# Side-chain changes in a minibinder against a colicin D immunity domain protein

The target was a colicin D immunity protein domain-containing protein from *Antrihabitans stalactiti*. Its site was a largely helical surface, with a hydrophobic patch bordered by charged and polar side chains.

Target sequence: MHDIRGAELKRGDRGGGLLPMIGRFVTGTSTAQEFELEYLIAFKNDVDRWPESQFALLDSLFADVDDYVADPALRAEVGGLDDDQLRDRARAVYESVGHNI

Starting 90-residue minibinder: MKKYKLSKKSIKYFKELGIDYKELYKDGNESSKFDNTAILLILVILKITGKLTKEHIDDAKEFIKLAIKNYNKGLPSYSSIFYEYVQKKQ

Computed backbone of the complex, before any changes:
């Protein structure tokens, strides 16, 4: 079972929307487990307006988070992304959305 | 009927939580999946931290049903309301 000692159910510090949140994960400031919950909650409540193409990237990252499986034993059973694969997906989105803003 | 597909991860989590996801999602739709994914993850975190109660599961089912039935946001989203509710129960 994955250890989430540092990822308790808490609001945590938010750096002002989805892009800084993704950036913290990409740079290693937050863990994949912390990012998983943060992104799932924030995406639904995001008040920012995105161009359609950028929203599609952020939406695809939501799908990747949904495909992420923190527990290696469960991942072996059902498939899905691991921490590094999720970070790679997040980095690609972060760079695409950040550069095209 | 809208096509709505729960992920393998979500199905496994529902099974581990003892939730009959087929009954719960018989009327499921794409617009409710975002709230429901977040609600489910909150339950999983409660379980692995040893804090999950039967009330959490029962309440989550009601929020999931509401999201399916009412899909779109009232403000705030059903997942956010559930998250705050869980945090307030300490």
């Amino acid at each position: 079972m994955h250890d989430i000692r540092g990822a308790e159910l808490k609001r945590g510090d938010r750096g002002g929307g989805l892009l800084p949140m993704i950036g913290r994960f990409v740079t290693g400031t937050s863990t994949a487990q912390e990012f998983e919950l943060e992104y799932l909650i924030a995406f639904k409540n995001d008040v920012d307006r995105w161009p359609e193409s950028q929203f599609a990237l952020l939406d695809s990252l939501f799908a990747d988070v949904d495909d992420y499986v923190a527990d290696p034993a469960l991942r072996a059973e059902v498939g899905g992304l691991d921490d590094d694969q999720l970070r790679d997906r997040a980095r690609a989105v972060y760079e695409s959305v950040g550069h095209n803003i | 009927m809208k096509k709505y597909k729960l992920s393998k991860k979500s199905i496994k989590y529902f099974k581990e939580l003892g939730i009959d996801y087929k009954e719960l999602y018989k009327d499921g739709n794409e617009s409710s999946k975002f709230d429901n994914t977040a609600i489910l993850l909150i339950l999983v975190i409660l379980k692995i931290t040893g804090k999950l109660t039967k009330e959490h599961i029962d309440d989550a089912k009601e929020f999931i049903k509401l999201a399916i039935k009412n899909y779109n946001k009232g403000l705030p989203s059903y997942s956010s309301i559930f998250y705050e509710y869980v945090q307030k129960k300490q």

The patch included target Leu37, Leu40, Phe43 and Phe62 and was covered by binder helix 3. Binder helix 1 lay against target Leu74, Glu77 and Val78, while helix 5 and a loop approached target Lys44 and Asn45. Structures and binding changes alike were computed predictions, not laboratory measurements. In each round, a script made one change to the best design so far.

## The hydrophobic patch and its acidic borders

Round 1 changed binder isoleucine 45 to leucine in helix 3, where the isoleucine had rested against target Leu9 and Leu37. The predicted verdict was reduced binding, and the change was dropped. Leucine only grazed target Leu37, the binder shifted, and its Ala38, Leu46 and Ile48 lost hydrophobic contacts. Since the two side chains are isomers, shape probably mattered here.

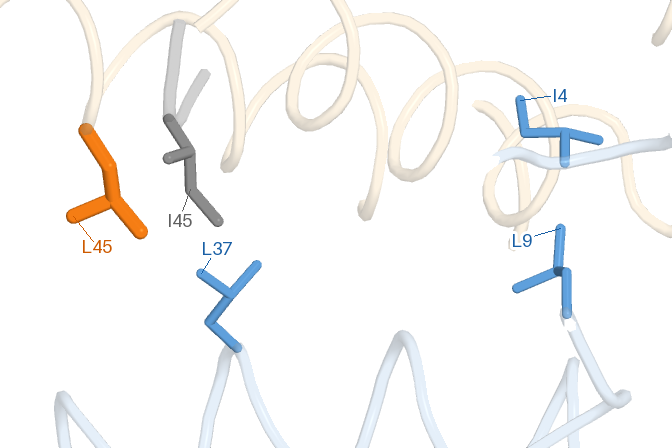
Binder isoleucine 45 (gray) to leucine (orange), with target Ile4, Leu9 and Leu37 in blue. Dashes in these pictures mark polar contacts in a single prediction; the text counts only contacts that most of the models share.

Round 2 changed binder leucine 41 to arginine, one turn away, at a position that had touched target Glu36 and Leu37. Per the model, binding fell far below that of the best design so far, and leucine stayed. The variant could not be placed reliably on the target, so its contacts were unknown. A long, charged side chain may have been hard to accommodate beside the hydrophobic patch.

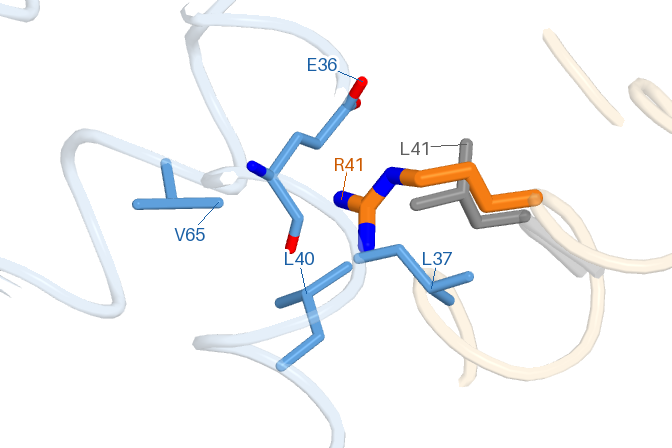
Binder leucine 41 to arginine, overlaid on the earlier pose, with target Glu36, Leu37, Leu40 and Val65.

Round 3 changed binder lysine 12 to glutamate in helix 1. The lysine had lain against target Leu74 and Glu77, forming a salt bridge with the latter. The change appeared highly detrimental to predicted binding and was discarded. No dependable pose emerged, but reversing the charge presumably turned attraction to target Glu77 into repulsion.

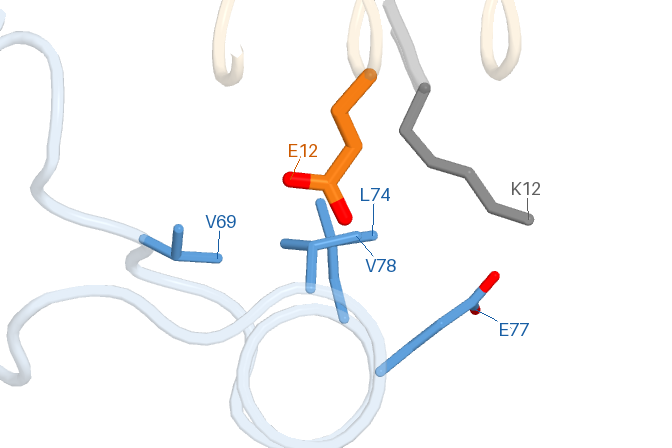
Binder lysine 12 to glutamate, overlaid on the earlier pose, with target Val69, Leu74, Glu77 and Val78.

Round 4 changed binder phenylalanine 34 to tyrosine in helix 3, where the ring had sat against target Phe43, Lys44 and Phe62. The computed verdict was greatly improved binding, and this became the best design so far. Tyrosine kept those contacts and added a hydrogen bond to target Asp59, while binder Asp35 and Thr37 gained packing against target Lys44 and Asp66, respectively. The hydroxyl probably supplied a partner for the carboxylate at the patch's edge without sacrificing the aromatic fit.

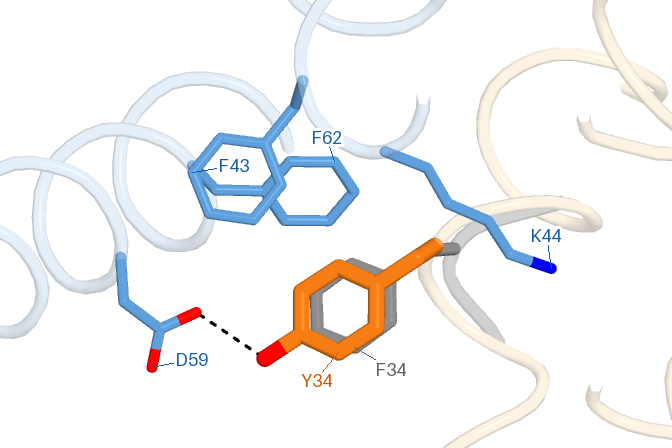
Binder phenylalanine 34 to tyrosine, with target Phe43, Lys44, Asp59 and Phe62.

Round 5 changed binder tyrosine 34 to leucine, replacing both the ring on the patch and the hydroxyl bonded to target Asp59. Modelled binding moved sharply downward, so tyrosine was retained. Leucine still reached target Phe43, Lys44 and Phe62, but the hydrogen bond was gone, and the pose shifted, rearranging the contacts of helix 1. Hydrophobic contact alone seemed insufficient at this position.

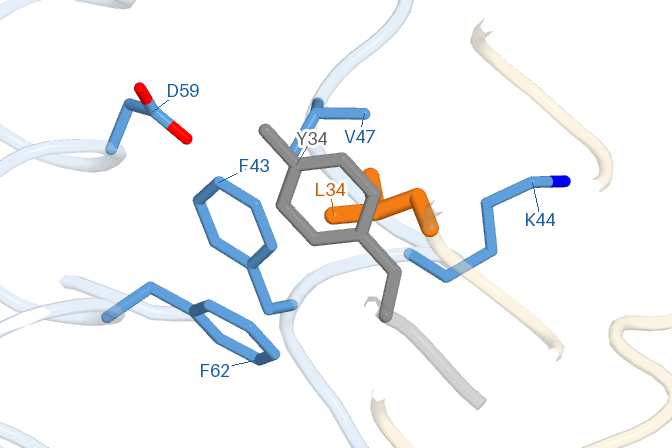
Binder tyrosine 34 to leucine, with target Phe43, Lys44, Val47, Asp59 and Phe62.

## The polar rim and the middle of helix 3

Round 6 changed binder tyrosine 71 to tryptophan, in a loop where the tyrosine had leaned on target Lys44. The change appeared beneficial to predicted binding and was carried forward alongside Tyr34. Trp71 formed a hydrogen bond to target Lys44 through its backbone, and binder Lys33 gained contact with target Phe62. Because that bond involved the main chain, the larger ring may have helped indirectly, by positioning the loop.

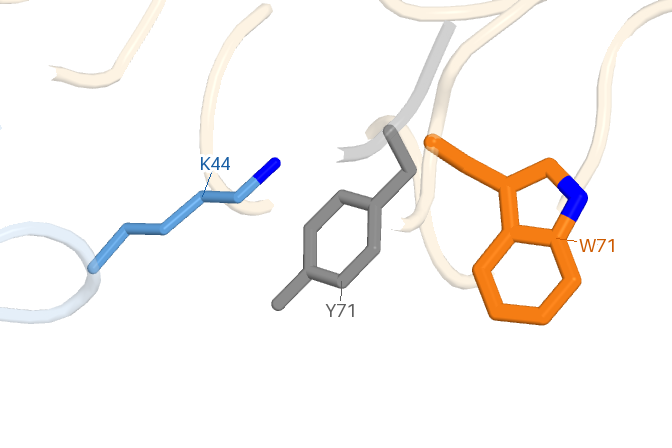
Binder tyrosine 71 to tryptophan, with target Lys44.

Round 7 changed binder leucine 41 to lysine, at the helix 3 position adjoining target Glu36 and Leu37. The predicted verdict was greatly reduced binding, and the change was rejected. Lysine formed a salt bridge with target Glu36, touched Leu40 and Asp66, and hydrogen-bonded to the backbone of Val65, Asp66 and Tyr68. However, the pose moved, and binder Lys9 lost its own links to target Glu36 and Asp66. The new charge apparently competed for partners that were already engaged, while giving up leucine's nonpolar fit against target Leu37.

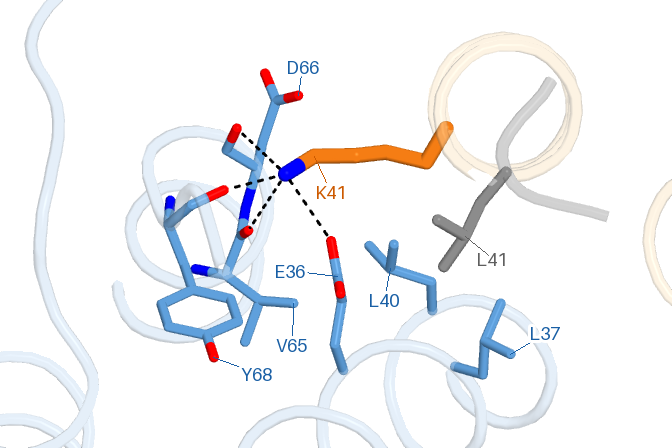
Binder leucine 41 to lysine, with target Glu36, Leu37, Leu40, Val65, Asp66 and Tyr68.

Round 8 changed binder serine 80 to phenylalanine in helix 5, where the serine had hydrogen-bonded to target Asn45. Per the model, binding moved downward relative to the best design so far, which kept serine. The ring lay against target Asn45 without the bond, and other contacts lapsed, including that of binder Tyr83 with target Leu37. The amide of Asn45 probably suited a small polar partner better.

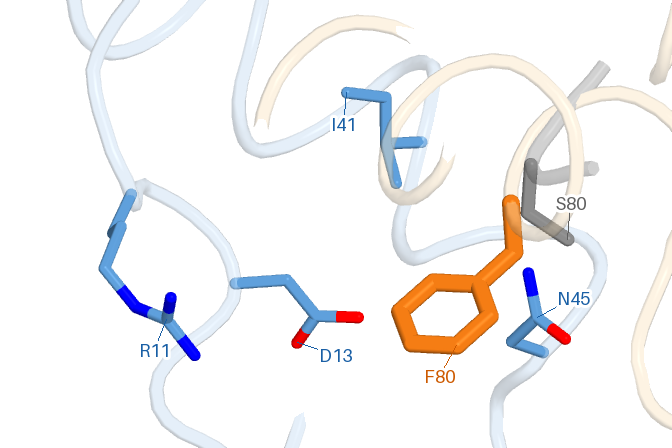
Binder serine 80 to phenylalanine, with target Arg11, Asp13, Ile41 and Asn45.

## The margins of the interface

Round 9 changed binder serine 10 to threonine, at a helix 1 position with no consistent target contact. The change appeared strongly detrimental to computed binding and was not kept. Threonine brushed target Asp66, the binder shifted, and both its Trp71 hydrogen bond and its Lys33 contact disappeared. A β-branched residue may have fitted this helix poorly, though the local contacts did not explain so large an effect.

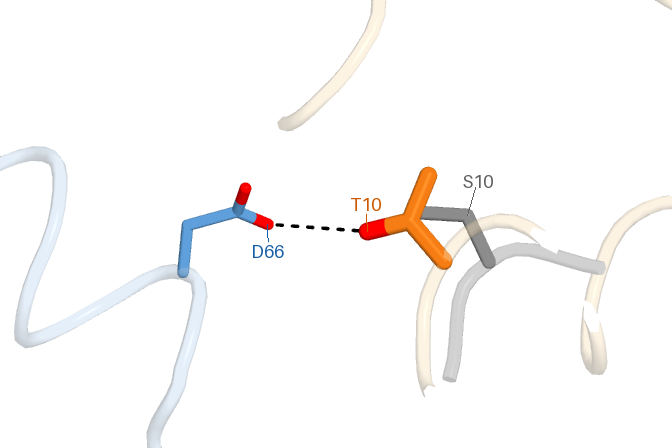
Binder serine 10 to threonine, with target Asp66.

Round 10 changed binder tyrosine 25 to asparagine in helix 2, where the tyrosine had made no lasting contact with the target. The modelled verdict was reduced binding, and tyrosine remained. Asparagine made no such contact either, yet the pose altered: binder Ser7 gained hydrogen bonds to target Asp66, while binder Lys33 and Ala38 parted from target Phe62 and Ile41. The ring may have supported the binder's own fold.

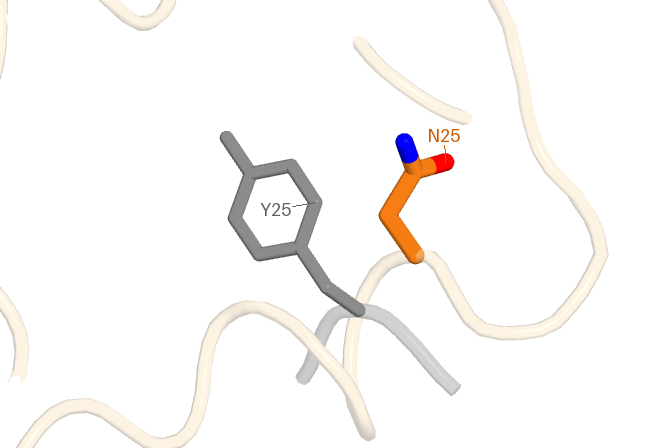
Binder tyrosine 25 to asparagine, with no target residue near enough to be shown.

Round 11 changed binder serine 80 to alanine, removing the hydroxyl that had bonded to target Asn45. Predicted binding moved downward, and the change was set aside. Alanine only skimmed target Ile41 and Asn45, and binder loop residues Trp71, Leu75 and Ser77 lost contacts with target Lys44 or Asn45. With both a bulky and a small replacement disfavored, the missing hydrogen bond was a likelier common cause than size.

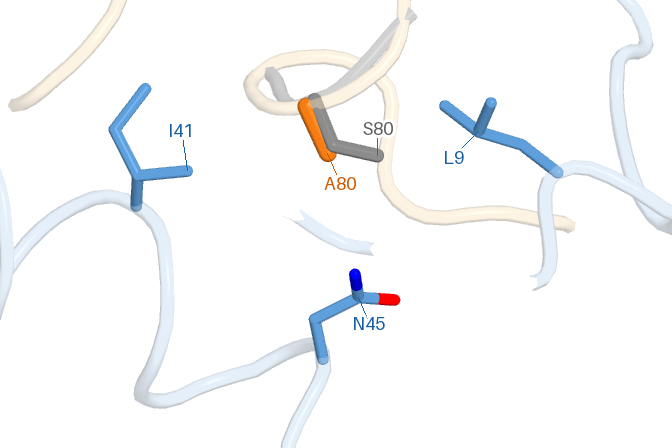
Binder serine 80 to alanine, with the earlier binder overlaid on the new pose beside target Leu9, Ile41 and Asn45.

Round 12 changed binder leucine 6 to isoleucine, in the loop before helix 1, where leucine had no regular target partner. The change appeared detrimental to modelled binding and was dropped. Isoleucine just reached target Asp66. Binder Leu41 gained contact with target Leu40, but binder Lys33 and Ala38 lost theirs with target Phe62 and Ile41. Nothing at position 6 itself clearly accounted for the result.

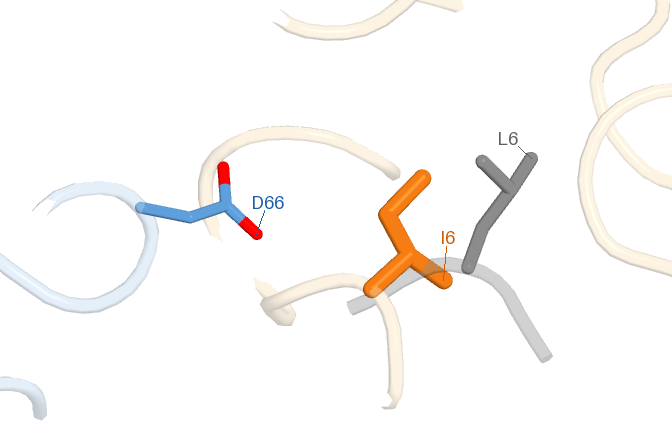
Binder leucine 6 to isoleucine, with the earlier binder overlaid on the new pose beside target Asp66.

## Helices 3 and 5 and the rim loop

Round 13 changed binder isoleucine 45 to threonine. In the best design so far, this isoleucine made only glancing contact with target Leu37. The predicted verdict was much weaker binding, so isoleucine stayed. Threonine settled against target Ile4, and despite some gains elsewhere, binder Lys33, Trp71 and Leu75 lost contacts. Together with round 1, this suggested that both isoleucine's shape and its nonpolar bulk helped seat helix 3.

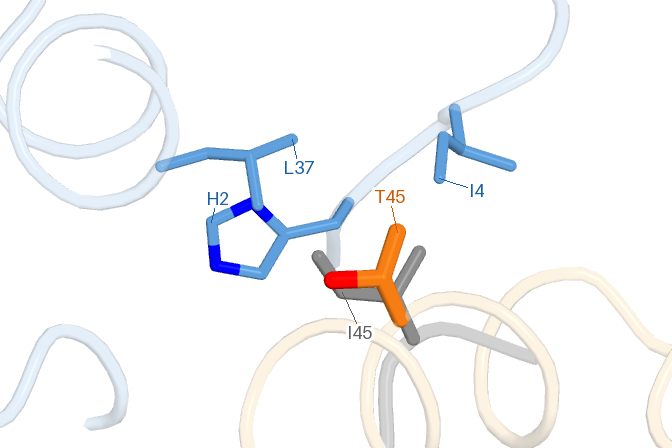
Binder isoleucine 45 to threonine, with target His2, Ile4 and Leu37.

Round 14 changed binder glutamine 87 to glutamate in helix 5, where the glutamine had lightly touched target Leu9 and Arg11. Per the model, binding declined, and glutamine was kept. Glutamate grazed target Lys10 and Arg11 but formed no salt bridge with either. The contacts left the decline unexplained, although a charge that loses water without gaining a partner can be costly.

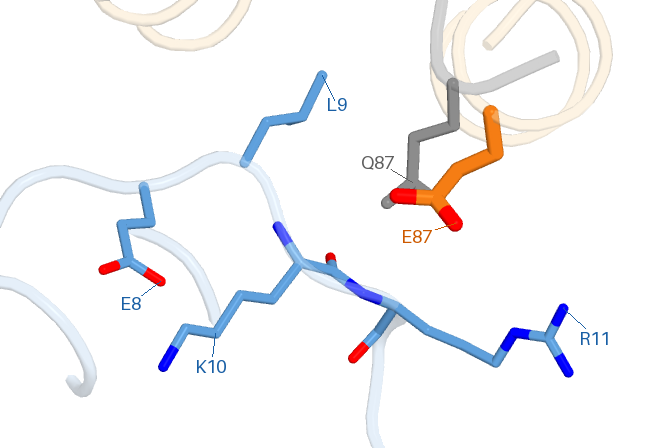
Binder glutamine 87 to glutamate, with target Glu8, Leu9, Lys10 and Arg11.

Round 15 changed binder tryptophan 71 to aspartate, at the loop position whose backbone had bonded to target Lys44. The change appeared harmful to predicted binding and was not adopted. Despite its complementary charge, aspartate scarcely met target Lys44. The backbone bond vanished, as did the packing of binder Asp35 against that lysine. A large aromatic residue probably held the loop in place better than a small acidic one.

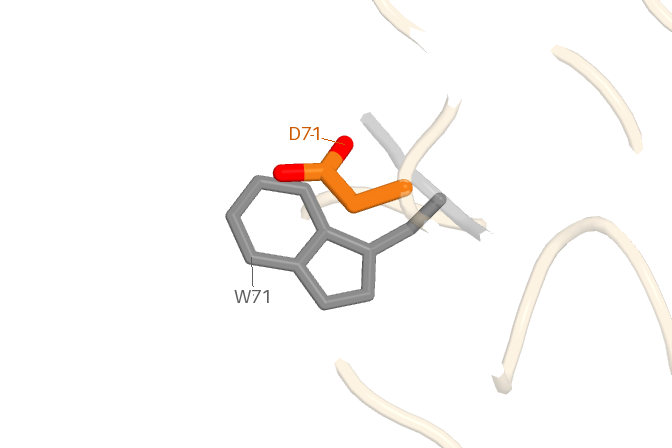
Binder tryptophan 71 to aspartate, with no target residue within drawing distance.

Round 16 changed binder alanine 38 to valine in helix 3, where the alanine had nestled against target Leu40 and Ile41. The computed verdict was greatly reduced binding, and alanine was retained. Valine touched the same residues, but binder Lys33 and Trp71 lost their links to target Phe62 and Lys44. Its extra methyl groups may have crowded a closely fitted part of the interface.

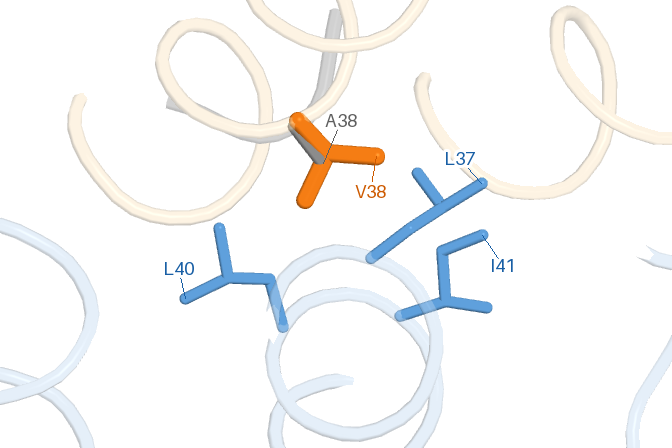
Binder alanine 38 to valine, with target Leu37, Leu40 and Ile41.

## The whole interface

The best design overall combined phenylalanine 34 to tyrosine with tyrosine 71 to tryptophan. It was predicted to bind far better than the starting design, with a confidently modelled interface.

Final sequence: MKKYKLSKKSIKYFKELGIDYKELYKDGNESSKYDNTAILLILVILKITGKLTKEHIDDAKEFIKLAIKNWNKGLPSYSSIFYEYVQKKQ

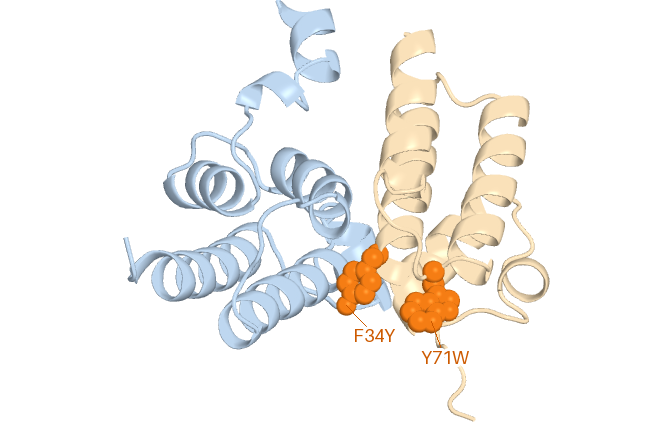
The final complex, with the target in pale blue, the binder in pale orange, and the changed binder side chains Tyr34 and Trp71 as orange spheres.

At the center, the predictions favored a closely fitted helix 3. This meant tyrosine at binder position 34 to cover target Phe43 and Phe62 while bonding to Asp59, a small alanine at 38 against target Leu40 and Ile41, a nonpolar leucine at 41 beside target Leu37, and isoleucine at 45.

Around that core, they favored lysine at binder position 12 opposite target Glu77, tryptophan at 71 with its backbone bonded to target Lys44, and serine at 80 for target Asn45. Binder Lys9, Asp35 and Glu84 also formed modelled salt bridges with target Glu36, Lys44 and Arg11, respectively, although those positions were never varied.

The predictions disfavored positive charge at binder position 41, negative charge at 12, 71 or 87, extra bulk at 38, and loss of the hydroxyl at 34 or 80. They also favored keeping binder Leu6, Ser10 and Tyr25, where the changes tried weakened predicted binding even though the original residues had no persistent contact with the target.